Designing a minibinder against a nuclear transport factor 2 family protein

The target is a nuclear transport factor 2 family protein from Sneathiella.

Target sequence: MKATPSEETCKQYISFFENLSPETVSDLDQLTTENLYFEDPFNRLQSRSKVIELFSTMFDHLEKPKFSVNTVFWDDEKQSAVLKWEFDATSKKLGAVHIRGVSELLFNENGLIHTHVDYWDSSLYFFEKIPVLGTLIRWIKRPLRLS

Starting binder sequence: MSRRERVRRVYAEQLAEYLRNGEEEQVLLFAAGKFFFGYDPEEVEEYLREVLRRAREAGDRELYEKARATLKRVKELFRILERLERRRRRRRRS

A model of the two together, with the target as the first chain:
């Protein structure tokens, strides 16, 4: 039984991320739709070209960024996948960064990714590096009364 | 156009959209995230200055006022984050 177009794209997407480099970031063009929706805790972008720029900035500010995809959960009926991954890099501000996360991927009828949403949990790492994380979160969420 | 200029335009458009939608908290979360991932405060502040310039050129008073107020909050946030980072560094050395 042959892999579906979405399954083939998913395998290539995993390889794309695990081998991500400044020279290969534009290969996203081959795996995703032009109107790709990307979301993570800080960004919401509705354009493949903007997502390429976002991914490219990672190399400007992080050293040795590396994704490792551990598990893939596939849903044939919904044409979706959930990837469980780990990310490692070195940040100028935080030193070694280790993040565990989940990506939700939605595929169109031709097998291209049109939606990529990252959910990641950095609380274990942030507690170790920033002991006042709870205070920071409360400051961000305090009422923004501009008058 | 350089990549730095393209990125500035991308982020300015994203931040403007957050502000138009009343999502000022999301701008502050964006700024905190960028700080932790290695961006200099000046880089992030420039994204909001780009929103200000575009709002002024378009005559968009509401967006301009939201962006100006939010930039002040982002600067306050960065002063807090820089103090916390300095405390973290001193604690690790001692």
């Amino acid at each position: 039984m042959k892999a579906t177009p979405s399954e083939e794209t998913c395998k290539q997407y995993i390889s794309f991320f695990e081998n991500l480099s400044p020279e290969t970031v534009s290969d996203l063009d081959q795996l995703t739709t032009e109107n790709l929706y990307f979301e993570d805790p800080f960004n919401r972008l509705q354009s493949r070209s903007k997502v390429i720029e976002l991914f490219s900035t990672m190399f400007d500010h992080l050293e040795k960024p590396k994704f490792s995809v551990n598990t893939v959960f596939w849903d044939d009926e919904k044409q979706s996948a959930v990837l469980k991954w780990e990310f490692d890099a070195t940040s100028k501000k935080l030193g070694a960064v280790h993040i565990r996360g989940v990506s939700e991927l939605l595929f169109n009828e031709n097998g291209l990714i049109h939606t990529h949403v990252d959910y990641w949990d950095s609380s274990l790492y942030f507690f170790e590096k920033i002991p006042v994380l709870g205070t920071l979160i409360r400051w961000i969420k305090r009422p923004l009364r501009l008058s | 156009m350089s990549r730095r200029e393209r990125v500035r335009r991308v982020y300015a458009e994203q931040l403007a959209e957050y502000l138009r939608n009343g999502e000022e908290e999301q701008v502050l979360l964006f700024a905190a995230g960028k700080f932790f991932f290695g961006y200099d405060p000046e880089e992030v502040e420039e994204y909001l200055r780009e929103v200000l310039r575009r709002a002024r050129e378009a005559g968009d008073r509401e967006l301009y006022e939201k962006a100006r107020a939010t930039l002040k909050r982002v600067k306050e946030l960065f002063r807090i984050l820089e103090r916390l980072e300095r405390r973290r560094r001193r604690r690790r050395r001692s």

All structures and binding changes described here are computational predictions, not experimental observations.

(1) The edits F37M, Y39V and E85D are predicted to hurt binding severely relative to the starting design, which is the first baseline. In that design, F37 on binder helix 2 sits among target F42, L62, I99 and W120. Binder Y39, in the following loop, hydrogen-bonds to target T57 and rests against target H61, while E85 on binder helix 4 only grazes target K93. Valine lacks the reach and hydroxyl of tyrosine, but the variant cannot be placed reliably on the target, so the cause is unresolved.

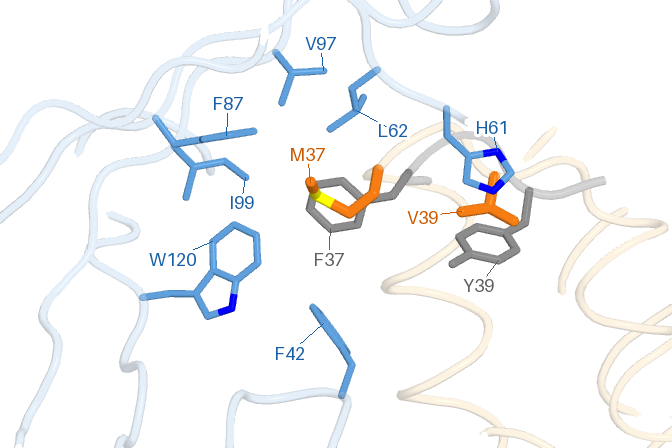
F37M and Y39V near target F42, H61, L62 and W120, with old side chains in gray, new ones in orange and target residues in blue. In every panel, a dashed line is a polar contact in that particular model; the text goes by what most predictions agree on, which may be fewer bonds.

(2) If the binder undergoes V10K, E13T and E85Q, the complex is expected to form far less readily. On binder helix 1, V10 lies against target K50 and E53, and E13 forms a salt bridge with that same lysine. The edits remove the acidic partner and put a positive charge nearby, which may repel target K50. With no dependable binding geometry for the variant, this remains an inference.

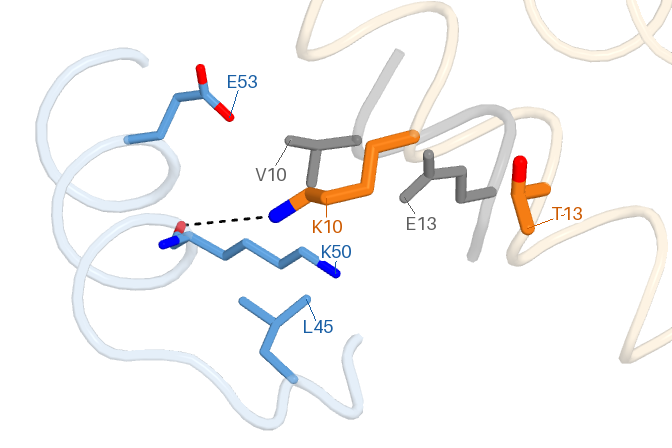
V10K and E13T beside target L45, K50 and E53.

(3) With V10I, predicted binding improves. Isoleucine touches the same target residues as valine, K50 and E53. Although both are charged, their side chains have hydrocarbon stems, and the extra carbon probably covers these more fully. V10I is carried forward into the baseline.

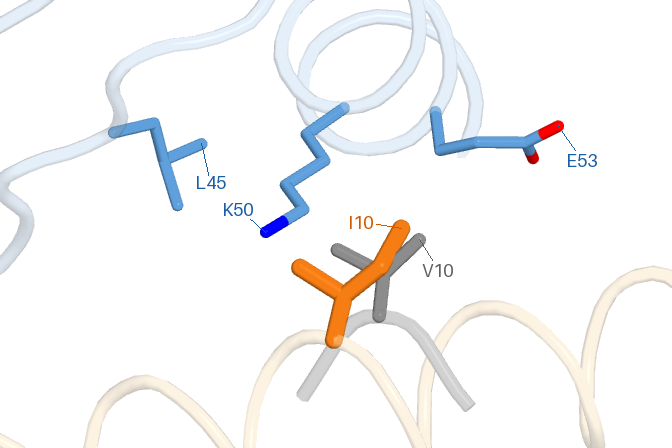
V10I beside target L45, K50 and E53.

(4) Together, A32G, Y39R and R88N greatly weaken the modelled interaction. Glycine gives up the contact between binder A32 and target F127, and may also loosen helix 2. Binder R39 touches and hydrogen-bonds to target H61, but the tyrosine's bond to target T57 is gone. On binder helix 4, asparagine loses the hydrogen bond from R88 to the backbone of target K129. Any of these losses could contribute, and the baseline is kept.

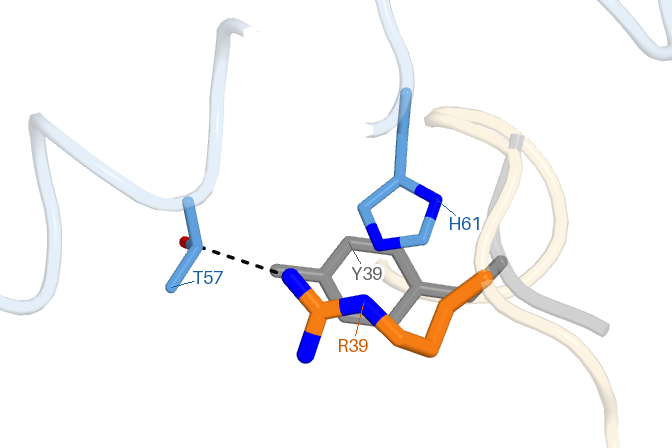
Y39R beside target T57 and H61.

(5) With L29Y, L84F and R92M in place, predicted binding is about the same as for the baseline. Y29 on binder helix 2 keeps the leucine's contacts with target F42 and F127 and adds a hydrogen bond to target S122. On binder helix 4, F84 meets target I130 as leucine does, and M92 removes a positive charge near target K129. These apparently favorable changes bring no net gain and are not carried forward.

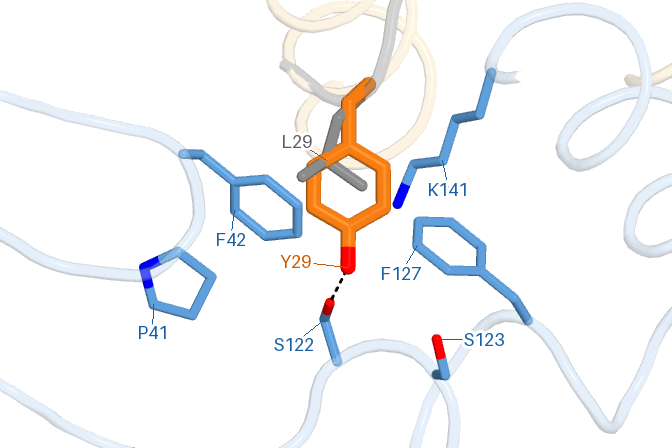
L29Y among target F42, S122 and F127.

(6) F37Y, D40S and R88L on the binder bring predicted binding down from the baseline. Binder Y37 still meets target L62 and F126 but loses target F42 and W120, suggesting that a hydroxyl fits this nonpolar pocket poorly. Binder L88 cannot make the arginine's hydrogen bond to the backbone of target K129. The loop edit D40S removes only a marginal contact with target K93.

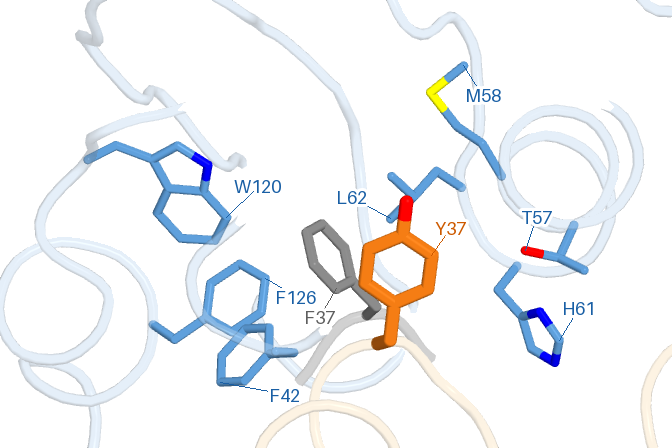
F37Y among target F42, L62, W120 and F126.

(7) K34P, E43K and E85D are expected to hurt binding badly. Binder K34 has little contact with the target, but proline at this position is likely to distort helix 2 next to several interface residues. In the baseline, E43 on binder helix 3 hydrogen-bonds to target H61, and binder E85 forms a salt bridge with target K93. The variant's position on the target is too uncertain to show which change matters most.

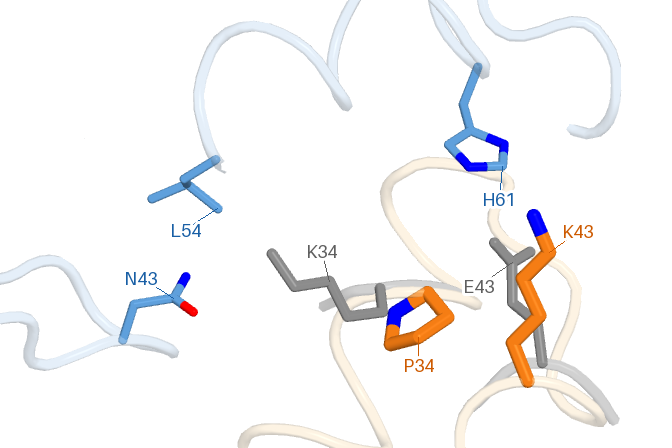
E43K and K34P with target N43, L54 and H61.

(8) If the binder undergoes E25W alone, the complex is predicted to form less readily. E25 on binder helix 2 lies along target K141 and forms a salt bridge with it, whereas tryptophan finds no consistent partner. The larger side chain appears to sacrifice a charge pair without burying any surface in return, and the baseline keeps its glutamate.

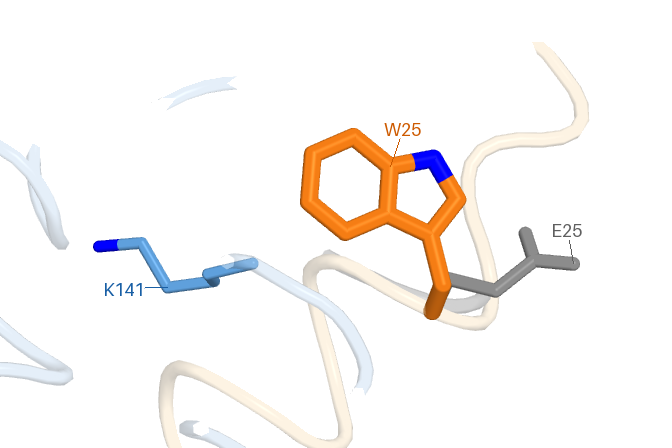
E25W beside target K141.

(9) With I10Q, Q14D and E76Y, computed binding weakens. Binder Q10 still touches target K50 and E53, but is more polar than isoleucine. Further along binder helix 1, D14 leaves the glutamine's partners, target N43 and R44, and pairs with target K50. Binder E13 loses its own salt bridge to that lysine, so the new pair may merely replace an old one. On binder helix 4, Y76 loses the glutamate's contact with target I140.

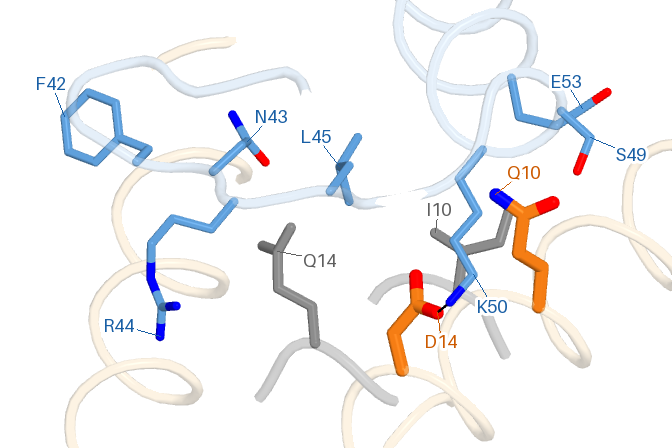
Q14D and I10Q near target N43, R44, K50 and E53.

(10) The main point about V7S is that it leaves the predicted interaction essentially unchanged. On binder helix 1, serine trades the valine's contact with target T57 for a hydrogen bond to target E53. Binder Y11 exchanges target L54 for target E53 and T57, and the salt bridge from binder E13 disappears. Gains and losses seem to cancel, and the baseline keeps V7.

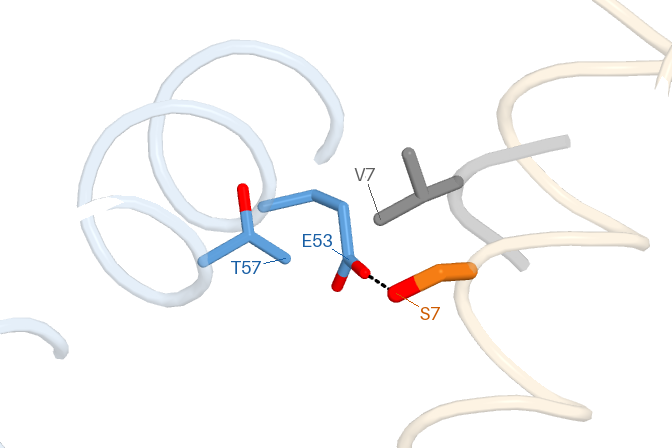
V7S beside target E53 and T57.

(11) With Q14M, F36R and F37R in place, predicted binding is far weaker than for the baseline. Methionine cannot reproduce the hydrogen bonds from binder Q14 to target N43 and R44. The two binder phenylalanines occupy a hydrophobic surface that includes target F42, L62, L94, W120, F126, F127 and I130. Burying two positive charges there is the likeliest problem, although no credible bound arrangement emerges to confirm it.

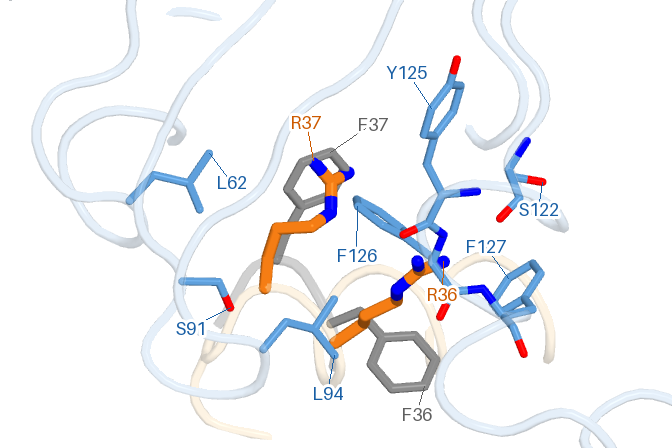
F37R and F36R, with the variant laid onto the earlier design's pose, near target L62, L94, F126 and F127.

(12) E23Q, R73G and L77H on the binder lower predicted binding relative to the baseline. Neutralizing binder loop residue E23 removes its salt bridge with target R44. On binder helix 4, R73 and L77 both rest against target I140. Glycine scarcely reaches it, and the more polar histidine contacts target L136 instead. The lost charge pair and poorer cover of this nonpolar patch are both plausible causes.

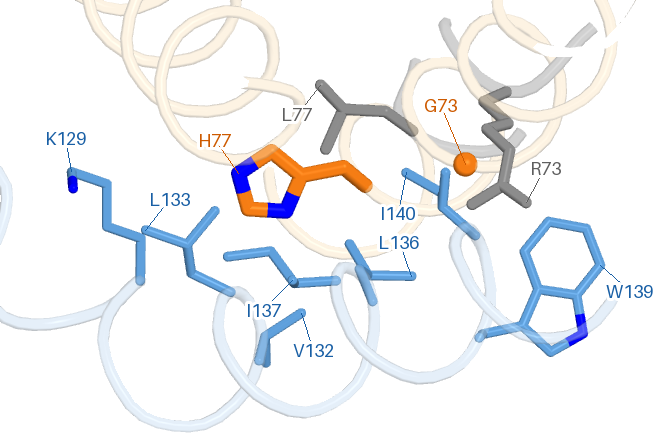
R73G and L77H near target L136, I137 and I140.

(13) Y11F, Q14M and G33A are predicted to help binding. Binder F11 keeps the contact with target L54 without a hydroxyl, and binder M14 lies against target N43 and R44 without the glutamine's hydrogen bonds. Binder A33 reaches target F42 and F126, which glycine hardly touches, and may also stabilize helix 2. Better nonpolar fit is a reasonable explanation, but no single edit can be credited. The result also suggests that Q14M is not the main problem in variant 11. All three edits join the baseline.

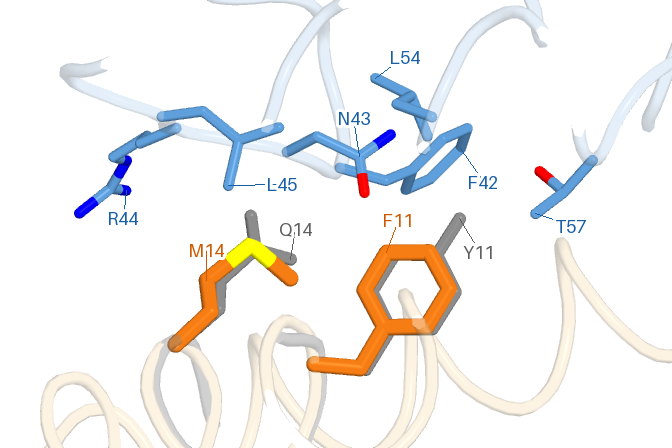
Q14M and Y11F near target N43, R44 and L54.

(14) If the binder undergoes E25N, F37Y and Y39F, the complex is expected to form less readily. Binder N25 moves from target K141 to target I140. Binder Y37 largely withdraws from the pocket formed by target L62, I99, W120 and F126, consistent with the poor fit inferred in variant 6. Binder F39 still rests against target H61 but lacks the hydroxyl that bonds to target T57. The baseline stands.

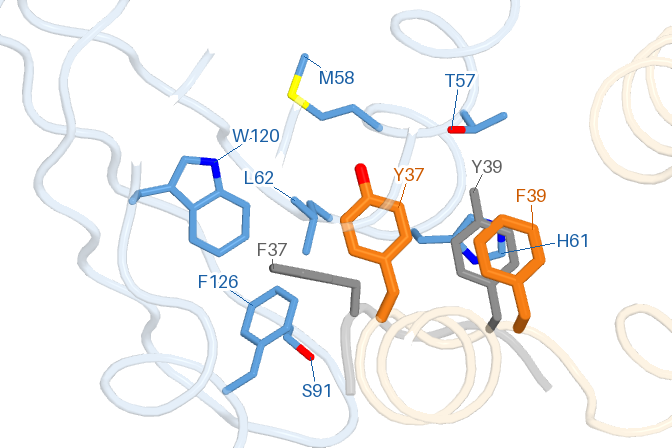
F37Y and Y39F near target T57, H61, L62, W120 and F126.

(15) With V7L, F36L and R73Q, modelled binding improves. Binder L7 spans target E53 and T57, where valine touches only the threonine. Binder L36 loses a backbone hydrogen bond to target S91, but keeps target L94 and I130 and adds target F126 and F127. Binder Q73 settles against target I140 and removes a positive charge near target K141. The gain may reflect closer packing at any of these sites, and all three edits are carried forward.

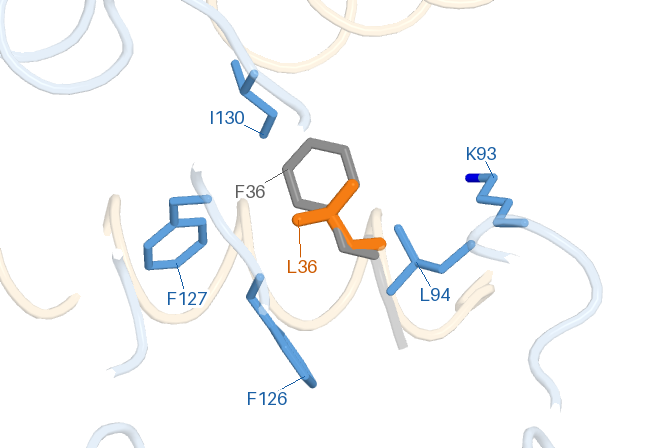
F36L among target L94, F126, F127 and I130.

(16) F37M by itself leaves the predicted interaction about as strong as in the baseline. Methionine touches target L62 and F126, just as phenylalanine does, so a flexible nonpolar side chain appears to serve as well as a ring. This points toward the other edits as the cause of the loss in variant 1, although the baseline has changed since then. F37 is retained.

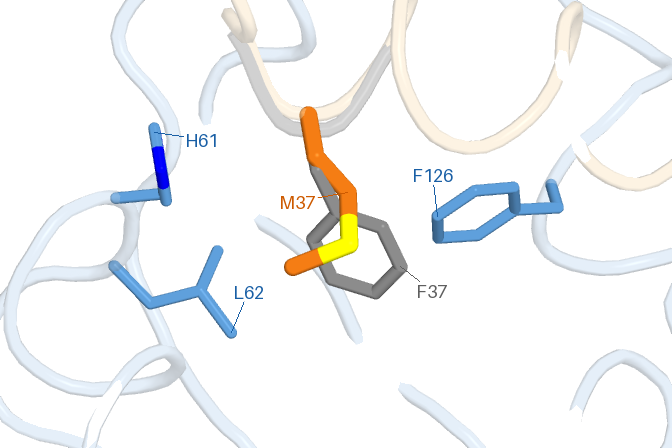
F37M beside target H61, L62 and F126.

The best design overall is variant 15, which carries V7L, V10I, Y11F, Q14M, G33A, F36L and R73Q. It is predicted to bind far better than the starting design, and its interface is modelled with confidence.

Final binder sequence: MSRRERLRRIFAEMLAEYLRNGEEEQVLLFAAAKFLFGYDPEEVEEYLREVLRRAREAGDRELYEKARATLKQVKELFRILERLERRRRRRRRS

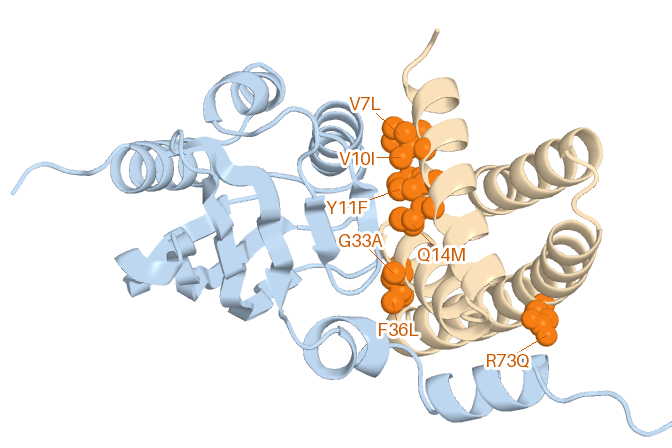
The final complex, with the target in pale blue, the binder in pale orange and side chains that differ from the start as orange spheres.

The predictions favor a binder that covers the target's hydrophobic surface with closely fitting nonpolar side chains. On binder helix 2, L29, A32, A33, L36 and F37 collectively meet target F42, L62, L94, F126, F127 and I130. Leucine suits position 36, and position 37 accepts phenylalanine or methionine. On binder helix 4, L77, I80 and L81 extend the cover across target I130, L136 and I140, with Q73 and E76 alongside.

On binder helix 1, the predictions favor L7, I10, F11 and M14 against target N43 to L45 and the helix running from target K50 to T57. Of these, only I10 shows a predicted gain in isolation, and position 7 also tolerates serine.

The favored polar contacts pair binder E13 with target K50, binder E23 with target R44 and binder E25 with target K141. Binder Y39 bonds to target T57, and binder R88 to the backbone of target K129. Every variant that replaces one of these five binder residues has weaker predicted binding, though only position 25 is tested alone. Binder R3, R6, Y18 and Q26 add salt bridges and hydrogen bonds that no edit tests.

The predictions argue against charge at binder positions 36 and 37, tyrosine at 37, lysine or glutamine at 10, tryptophan at 25, and glycine or proline within the contacting helices. Most of these cautions rest on combined edits, so they are less certain than the single-edit results.